# Mutating an antibody Fv against a fatty-acid-CoA ligase

The target is a fatty-acid-CoA ligase from Actinomycetota: MSINSGGEKVYPEEVEAALKGHPDVFDALVVGVPDPRYGQQVAAVVQARPGCRPSLAELDSFVRSEIAGYKVPRSLWFVDEVKRSPAGKPDYRWAKEQTEARPADDVHAGHVTSGS

The starting Fv, with VH and VL each numbered sequentially: VH: EVQLQESGPSLVKPSQTLSLTCSVTGDSITTWRWSWIRKFPGNKLEYMGYIYNRGDTAYHPSLKSRISITRDTSKNQYYLQLNSVTTEDTATYYCASYSGDVWGAGTTVTVSS VL: DIVLTQSPATLSVTPGDSVSLSCRASQSVKRVLHWYQQKSHESPRLLIKYVNLLESGIPSRFSGSGSGTDFTLSINSVETEDFGMYFCQQGMNLPYTFGGGTKLEIK

Modelled complex:
Amino acid sequence: MSINSGGEKVYPEEVEAALKGHPDVFDALVVGVPDPRYGQQVAAVVQARPGCRPSLAELDSFVRSEIAGYKVPRSLWFVDEVKRSPAGKPDYRWAKEQTEARPADDVHAGHVTSGS
Amino acid sequence: EVQLQESGPSLVKPSQTLSLTCSVTGDSITTWRWSWIRKFPGNKLEYMGYIYNRGDTAYHPSLKSRISITRDTSKNQYYLQLNSVTTEDTATYYCASYSGDVWGAGTTVTVSS
Amino acid sequence: DIVLTQSPATLSVTPGDSVSLSCRASQSVKRVLHWYQQKSHESPRLLIKYVNLLESGIPSRFSGSGSGTDFTLSINSVETEDFGMYFCQQGMNLPYTFGGGTKLEIK
């Protein structure tokens, strides 16, 4: 499964692996969300380690040497627990539902599309 | 606005236990991870350990045998105990937020006979 | 423990000079490298997180670069208020550690 952002393919697993390398991230799922300019933009649904809440700017700074800039999430939702099957398979439908149920907890200020 | 303030004795005798309090205002200590850090004479800084939002702890390995970090959620305070102190424990002790953006003013503790 | 080695130990400059402070890690800390300033009789002040993310209220003359094991804090056109101690700190692996510091002093 891939995310198509502005004609670029983004593979969730690559971005998830980069995010999970962060010491304050316990788990993450990455999904595409609608974007009027790029078709989709990359979004992250993150389970932070207990007592932590890394900002989107901090996660961006952390991953930028590992993944290309267009792959970096532009919006962030925190959850108490990432949903996976008993076998550990990611539940991307659940992840997408989180992004649809409420506004993002954090957005990249320098890359927020002008709302038209 | 989150604020942290250390309190405790300024002088402790060798072999005794150093006990310090960090009082937190502006947020609950059950929300974040909180730390103790000290600065030795000569400007060396050392993370001593921290307490997580649910009460579990992690300690610097060199201190693990004599350090304890605890809390009282009803007072919104967390505590440092350092057993069997020596003059090498003379330092300024700070409490700090998990991100390192908020520090207490610091309290200088001298270990001396 | 990850050792952070800062150099030089002391840097004497005239206000208006541009300077670079080095921090080297004994093993990779990826980008989990932060910079603090500490002036006499004050608590450490966080300047930069994650190599190059300036904290709110920090002047833009401060910048950071690096990745892995080799990191730099740069100050373009040093102001008189910038004199003091500078520490790098890694948050990648427990125990978290600080560098030994660089003293920035007036020439």

All structures and outcomes here are computed predictions, and none has been checked in an experiment.

## Round 1: VH A58N

VH A58N, in CDR-H2, is predicted to impair binding severely. The alanine has no stable contact with the target, yet with the larger, polar asparagine the complex cannot be modelled reliably. The contacts do not explain why. The starting Fv remains the working design.

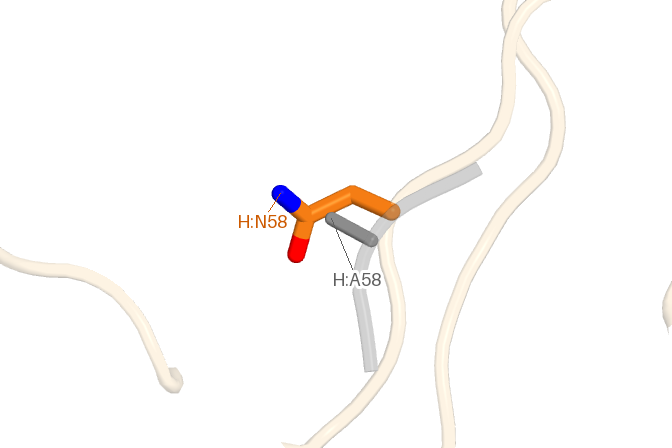
VH A58N, with the old side chain gray and the new one orange; target residues, blue in close-ups, are too distant to appear. In every panel, a dashed line is a polar contact in that particular model; a bond that most other predictions lack is treated as absent in the text.

## Round 2: VH Y98T

With VH Y98T in CDR-H3, the modelled interaction gets much weaker. The tyrosine rests against target C52 and hydrogen-bonds to the backbone of target R53, while the threonine variant has no dependable binding pose. Threonine also carries a hydroxyl, but probably cannot reach as far. Y98 stays.

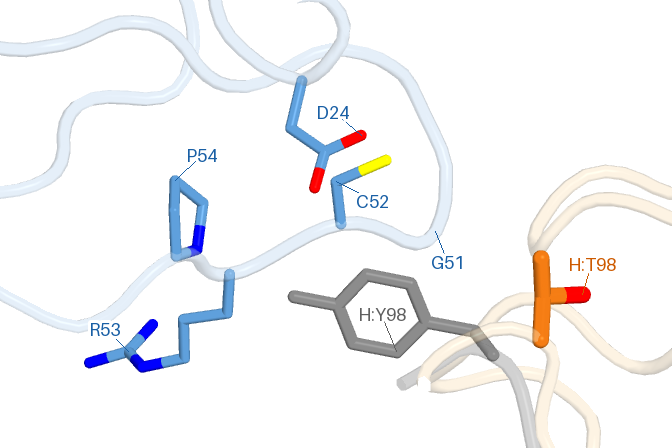
VH Y98T beside target D24, C52 and R53.

## Round 3: VH G100F

VH G100F, also in CDR-H3, is predicted to be advantageous and joins the working design. Neither residue makes lasting contact with the target. Elsewhere, VH R33 gains a hydrogen bond to the backbone of target P50 and packing against target G51 and C52, while VH N53 loses its packing on G51. Replacing a flexible glycine may help indirectly, by changing how the loops sit.

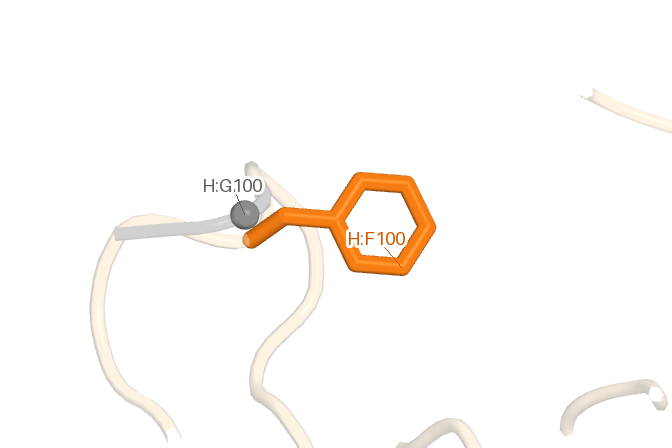
VH G100F, with no target residue near enough to show.

## Round 4: VL K30Y

The predicted effect of VL K30Y, in CDR-L1, is strongly negative. The lysine lies against target F62 and forms a salt bridge with target E66. Tyrosine could in principle pack against a phenylalanine, but it has no positive charge to offer the glutamate, which may be why no convincing complex emerges. The mutation is dropped.

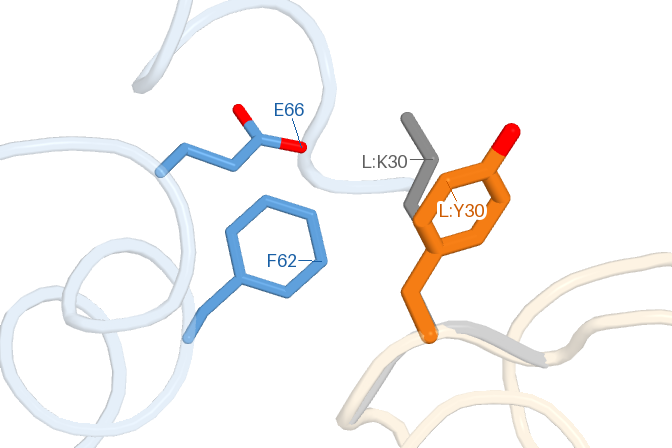
VL K30Y laid onto the earlier design's pose, with target F62 and E66.

## Round 5: VH T31K

VH T31K, in CDR-H1, is superior by the score and is carried forward. Like the threonine, the lysine has no consistent partner on the target. However, VH Y52 now packs against target G51, and VH Y98 against target D24, so the benefit may come from a closer fit of the neighbouring loops.

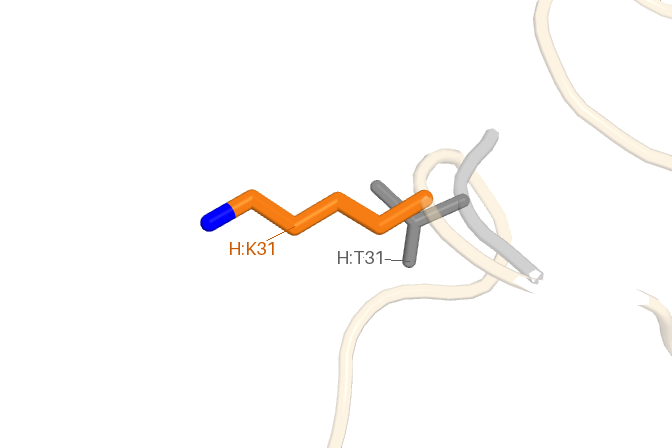
VH T31K, with no target residue within drawing range.

## Round 6: VH Y98F

VH Y98F is predicted to be highly damaging, so the tyrosine is kept. In the working design it hydrogen-bonds to target D24 and the backbone of target R53, and packs against D24, C52 and R53. Phenylalanine lacks only the hydroxyl, yet the Fv can no longer be placed with confidence. This suggests that a ring alone is not enough at this polar site.

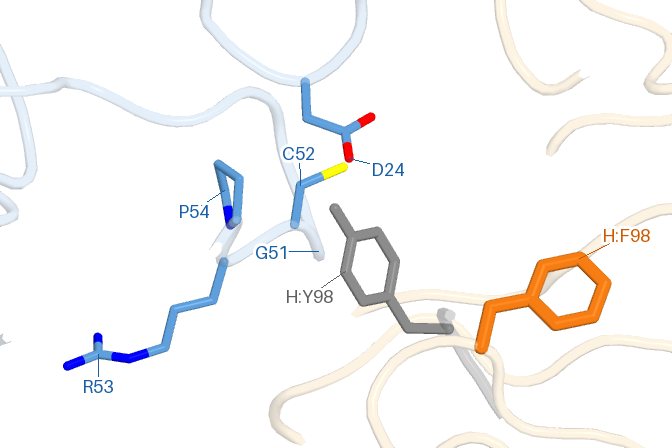
VH Y98F among target D24, C52 and R53.

## Round 7: VL K49Y

The framework mutation VL K49Y is far inferior by the score and is discarded. The lysine both packs against target E58 and forms a salt bridge with it; with tyrosine, the binding pose becomes uncertain. As at VL K30, a neutral ring seems a poor substitute for a flexible, positive side chain facing a glutamate.

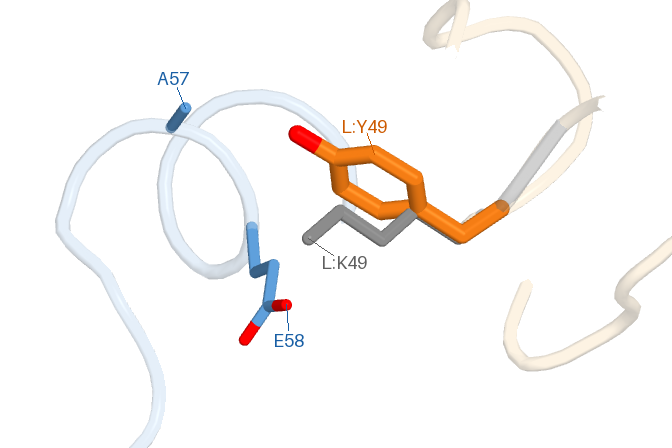
VL K49Y overlaid on the earlier design's pose, with target A57 and E58.

## Round 8: VH Y52D

VH Y52D, in CDR-H2, is predicted to improve binding and enters the working design. The tyrosine touches target P50 and G51, whereas aspartate keeps only P50. Next door, VH N53 gains packing on both and a hydrogen bond to the G51 backbone, perhaps because the smaller residue leaves it room. In exchange, VH W32 and R33 lose their packing on target C52, and R33 loses its bond to the P50 backbone.

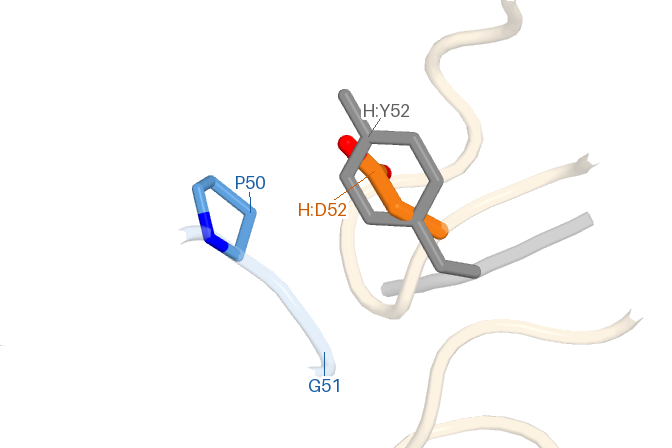
VH Y52D next to target P50 and G51.

## Round 9: VL Y50H

VL Y50H, in CDR-L2, is predicted to be tolerated, with no real gain. Histidine preserves the hydrogen bond to target H22, the packing on target E58 and the bond from its own backbone to target S61, losing only the packing on H22. A smaller polar ring apparently does much the same job. The working design keeps Y50.

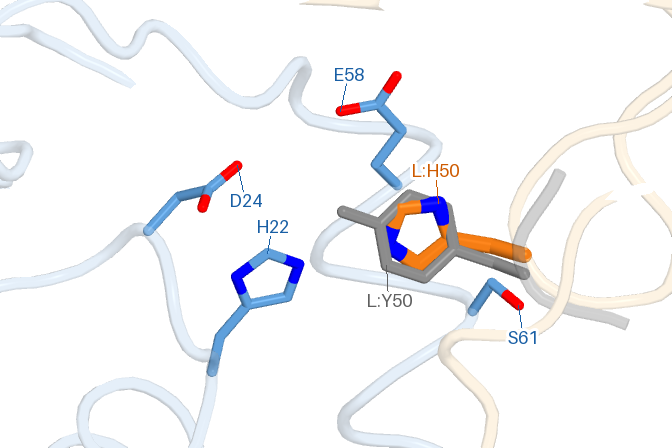
VL Y50H with target H22, E58 and S61.

## Round 10: VH R54Q

The modelled interaction is essentially unchanged by VH R54Q in CDR-H2, and the mutation is not adopted. Arginine and glutamine both lean on target P50. Proline has no charge to pair with, so the arginine's charge is probably dispensable.

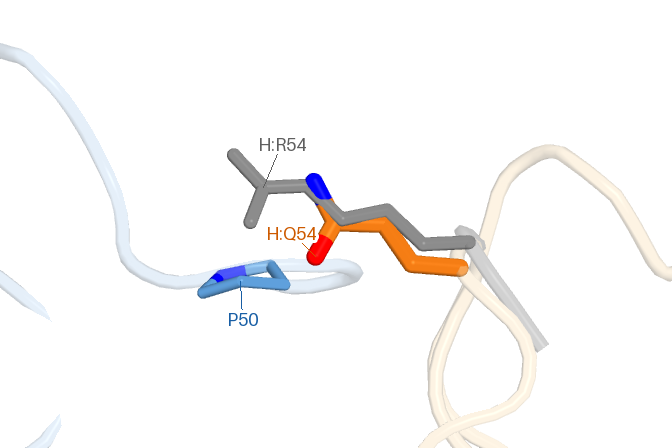
VH R54Q beside target P50.

## Round 11: VH N53F

VH N53F, in the same loop, has a negative predicted effect. Phenylalanine still packs against target P50 and G51, but loses the asparagine's hydrogen bond to the G51 backbone, and VH D52 comes away from P50. VH R33 regains its bond to the P50 backbone and its packing on target C52, apparently without making up the difference. N53 is retained.

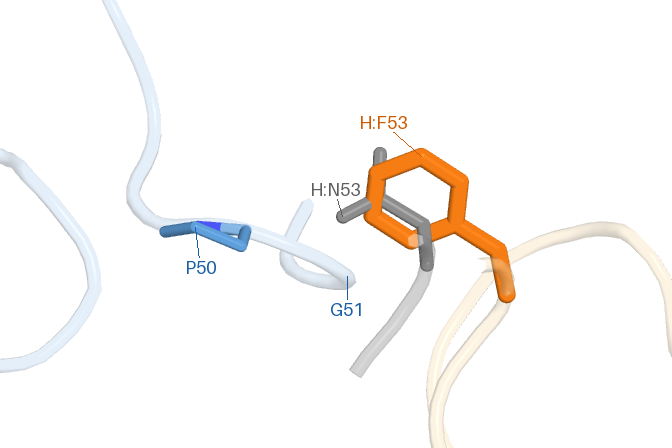
VH N53F at target P50 and G51.

## Round 12: VH Y98I

VH Y98I is inferior by the score and is set aside. Isoleucine holds none of the tyrosine's contacts with target D24, C52 and R53. Branched and nonpolar, it cannot form side-chain hydrogen bonds and probably lacks the reach as well.

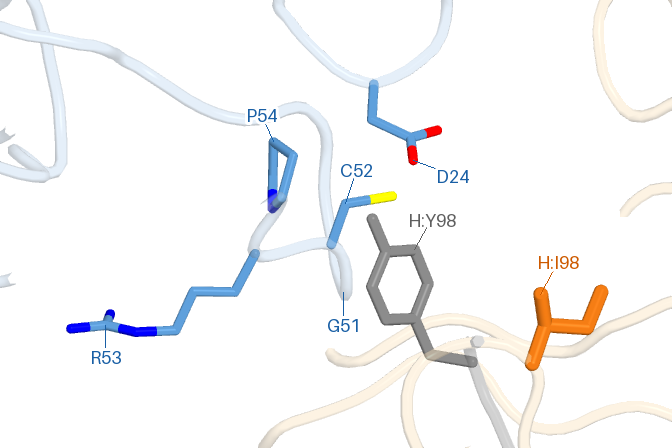
VH Y98I near target D24, C52 and R53.

## Round 13: VL M92S

In CDR-L3, VL M92S is predicted to impair binding, so methionine stays. Its long, nonpolar side chain sits against target P23, which the short serine only grazes. The salt bridge between VL K30 and target E66 also disappears, suggesting that M92 helps hold the nearby interface in position.

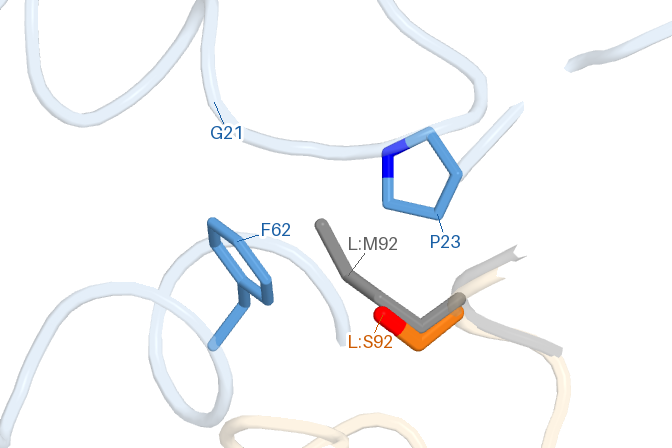
VL M92S with target G21, P23 and F62.

## Round 14: VH R54G

The predicted effect of VH R54G is roughly neutral, and the working design is unchanged. Glycine gives up the arginine's contact with target P50 at no clear cost. Together with R54Q, this implies that neither charge nor packing matters much at this position.

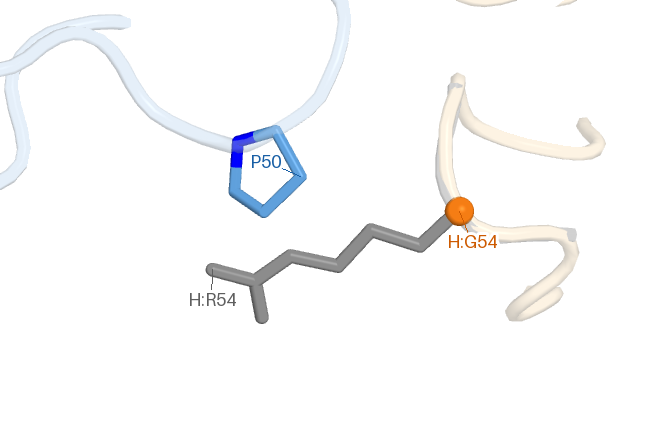
VH R54G near target P50.

## Round 15: VL L53G

The modelled interaction gets weaker with VL L53G, in CDR-L2. Leucine lies across the helical target residues A57, E58 and S61, while glycine has no lasting contact. The lost packing is the likely cause, though a more flexible backbone could contribute. Leucine is kept.

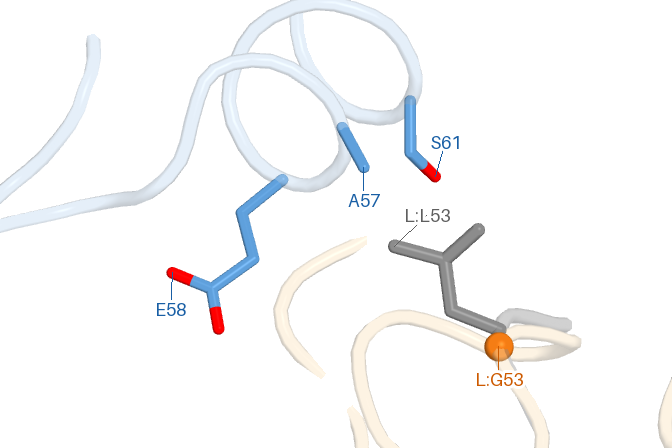
VL L53G facing target A57, E58 and S61.

## Round 16: VH Y98S

VH Y98S is predicted to be damaging and is not taken forward. Serine merely brushes target G51, replacing none of the tyrosine's contacts with D24, C52 and R53, although VL R31 gains packing on target S65. As with threonine, the hydroxyl probably sits on too short a side chain.

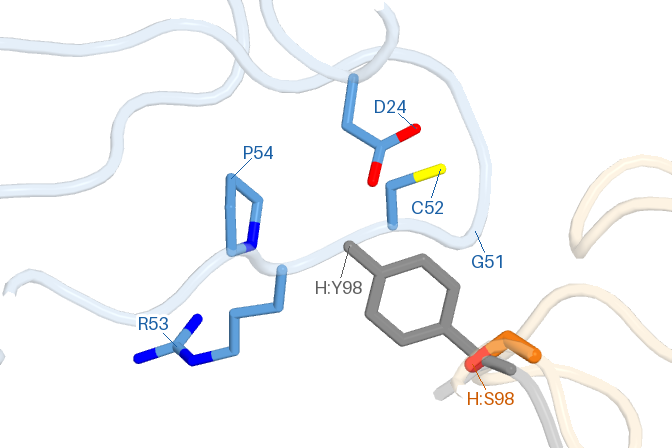
VH Y98S with target D24, G51, C52 and R53.

## The final design: VH T31K, Y52D and G100F

The best design overall is the one reached in round 8, which is far superior to the starting Fv by the score and has a confidently predicted interface.

Its sequence: VH: EVQLQESGPSLVKPSQTLSLTCSVTGDSITKWRWSWIRKFPGNKLEYMGYIDNRGDTAYHPSLKSRISITRDTSKNQYYLQLNSVTTEDTATYYCASYSFDVWGAGTTVTVSS VL: DIVLTQSPATLSVTPGDSVSLSCRASQSVKRVLHWYQQKSHESPRLLIKYVNLLESGIPSRFSGSGSGTDFTLSINSVETEDFGMYFCQQGMNLPYTFGGGTKLEIK

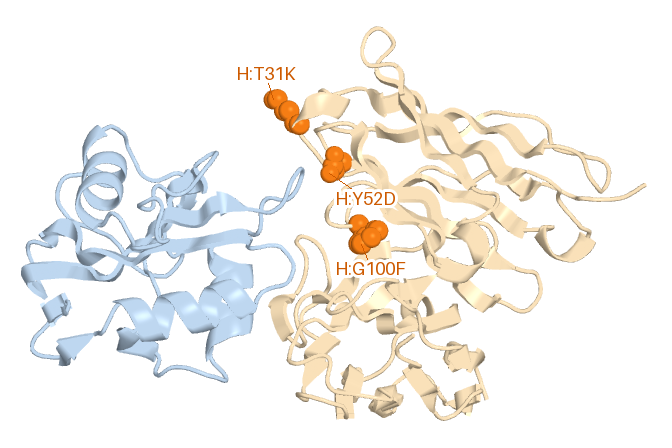
The final complex, with the target pale blue, the Fv pale orange and the side chains that differ from the start as orange spheres.

## What this target wants from a binder

On VH, the predictions favor tyrosine at position 98, facing target D24, C52 and R53. Threonine, phenylalanine, isoleucine and serine all fall short, suggesting that ring and hydroxyl are needed together. At the target's P50–G51 loop, they favor a hydrogen-bonding asparagine at VH 53 and aspartate over tyrosine at VH 52, while VH 54 is permissive. VH K31 and F100 appear to help indirectly.

On VL, the predictions favor lysines at 30 and 49, opposite target E66 and E58, and sizeable nonpolar side chains at 53 and 92, against the target's helix and P23. VL 50 accepts tyrosine or histidine, both of which hydrogen-bond to target H22.

The changes to avoid, according to the modelling, are replacing VH Y98, trading a salt bridge or hydrogen bond for an aromatic ring, and stripping back the side chains of VL L53 or M92.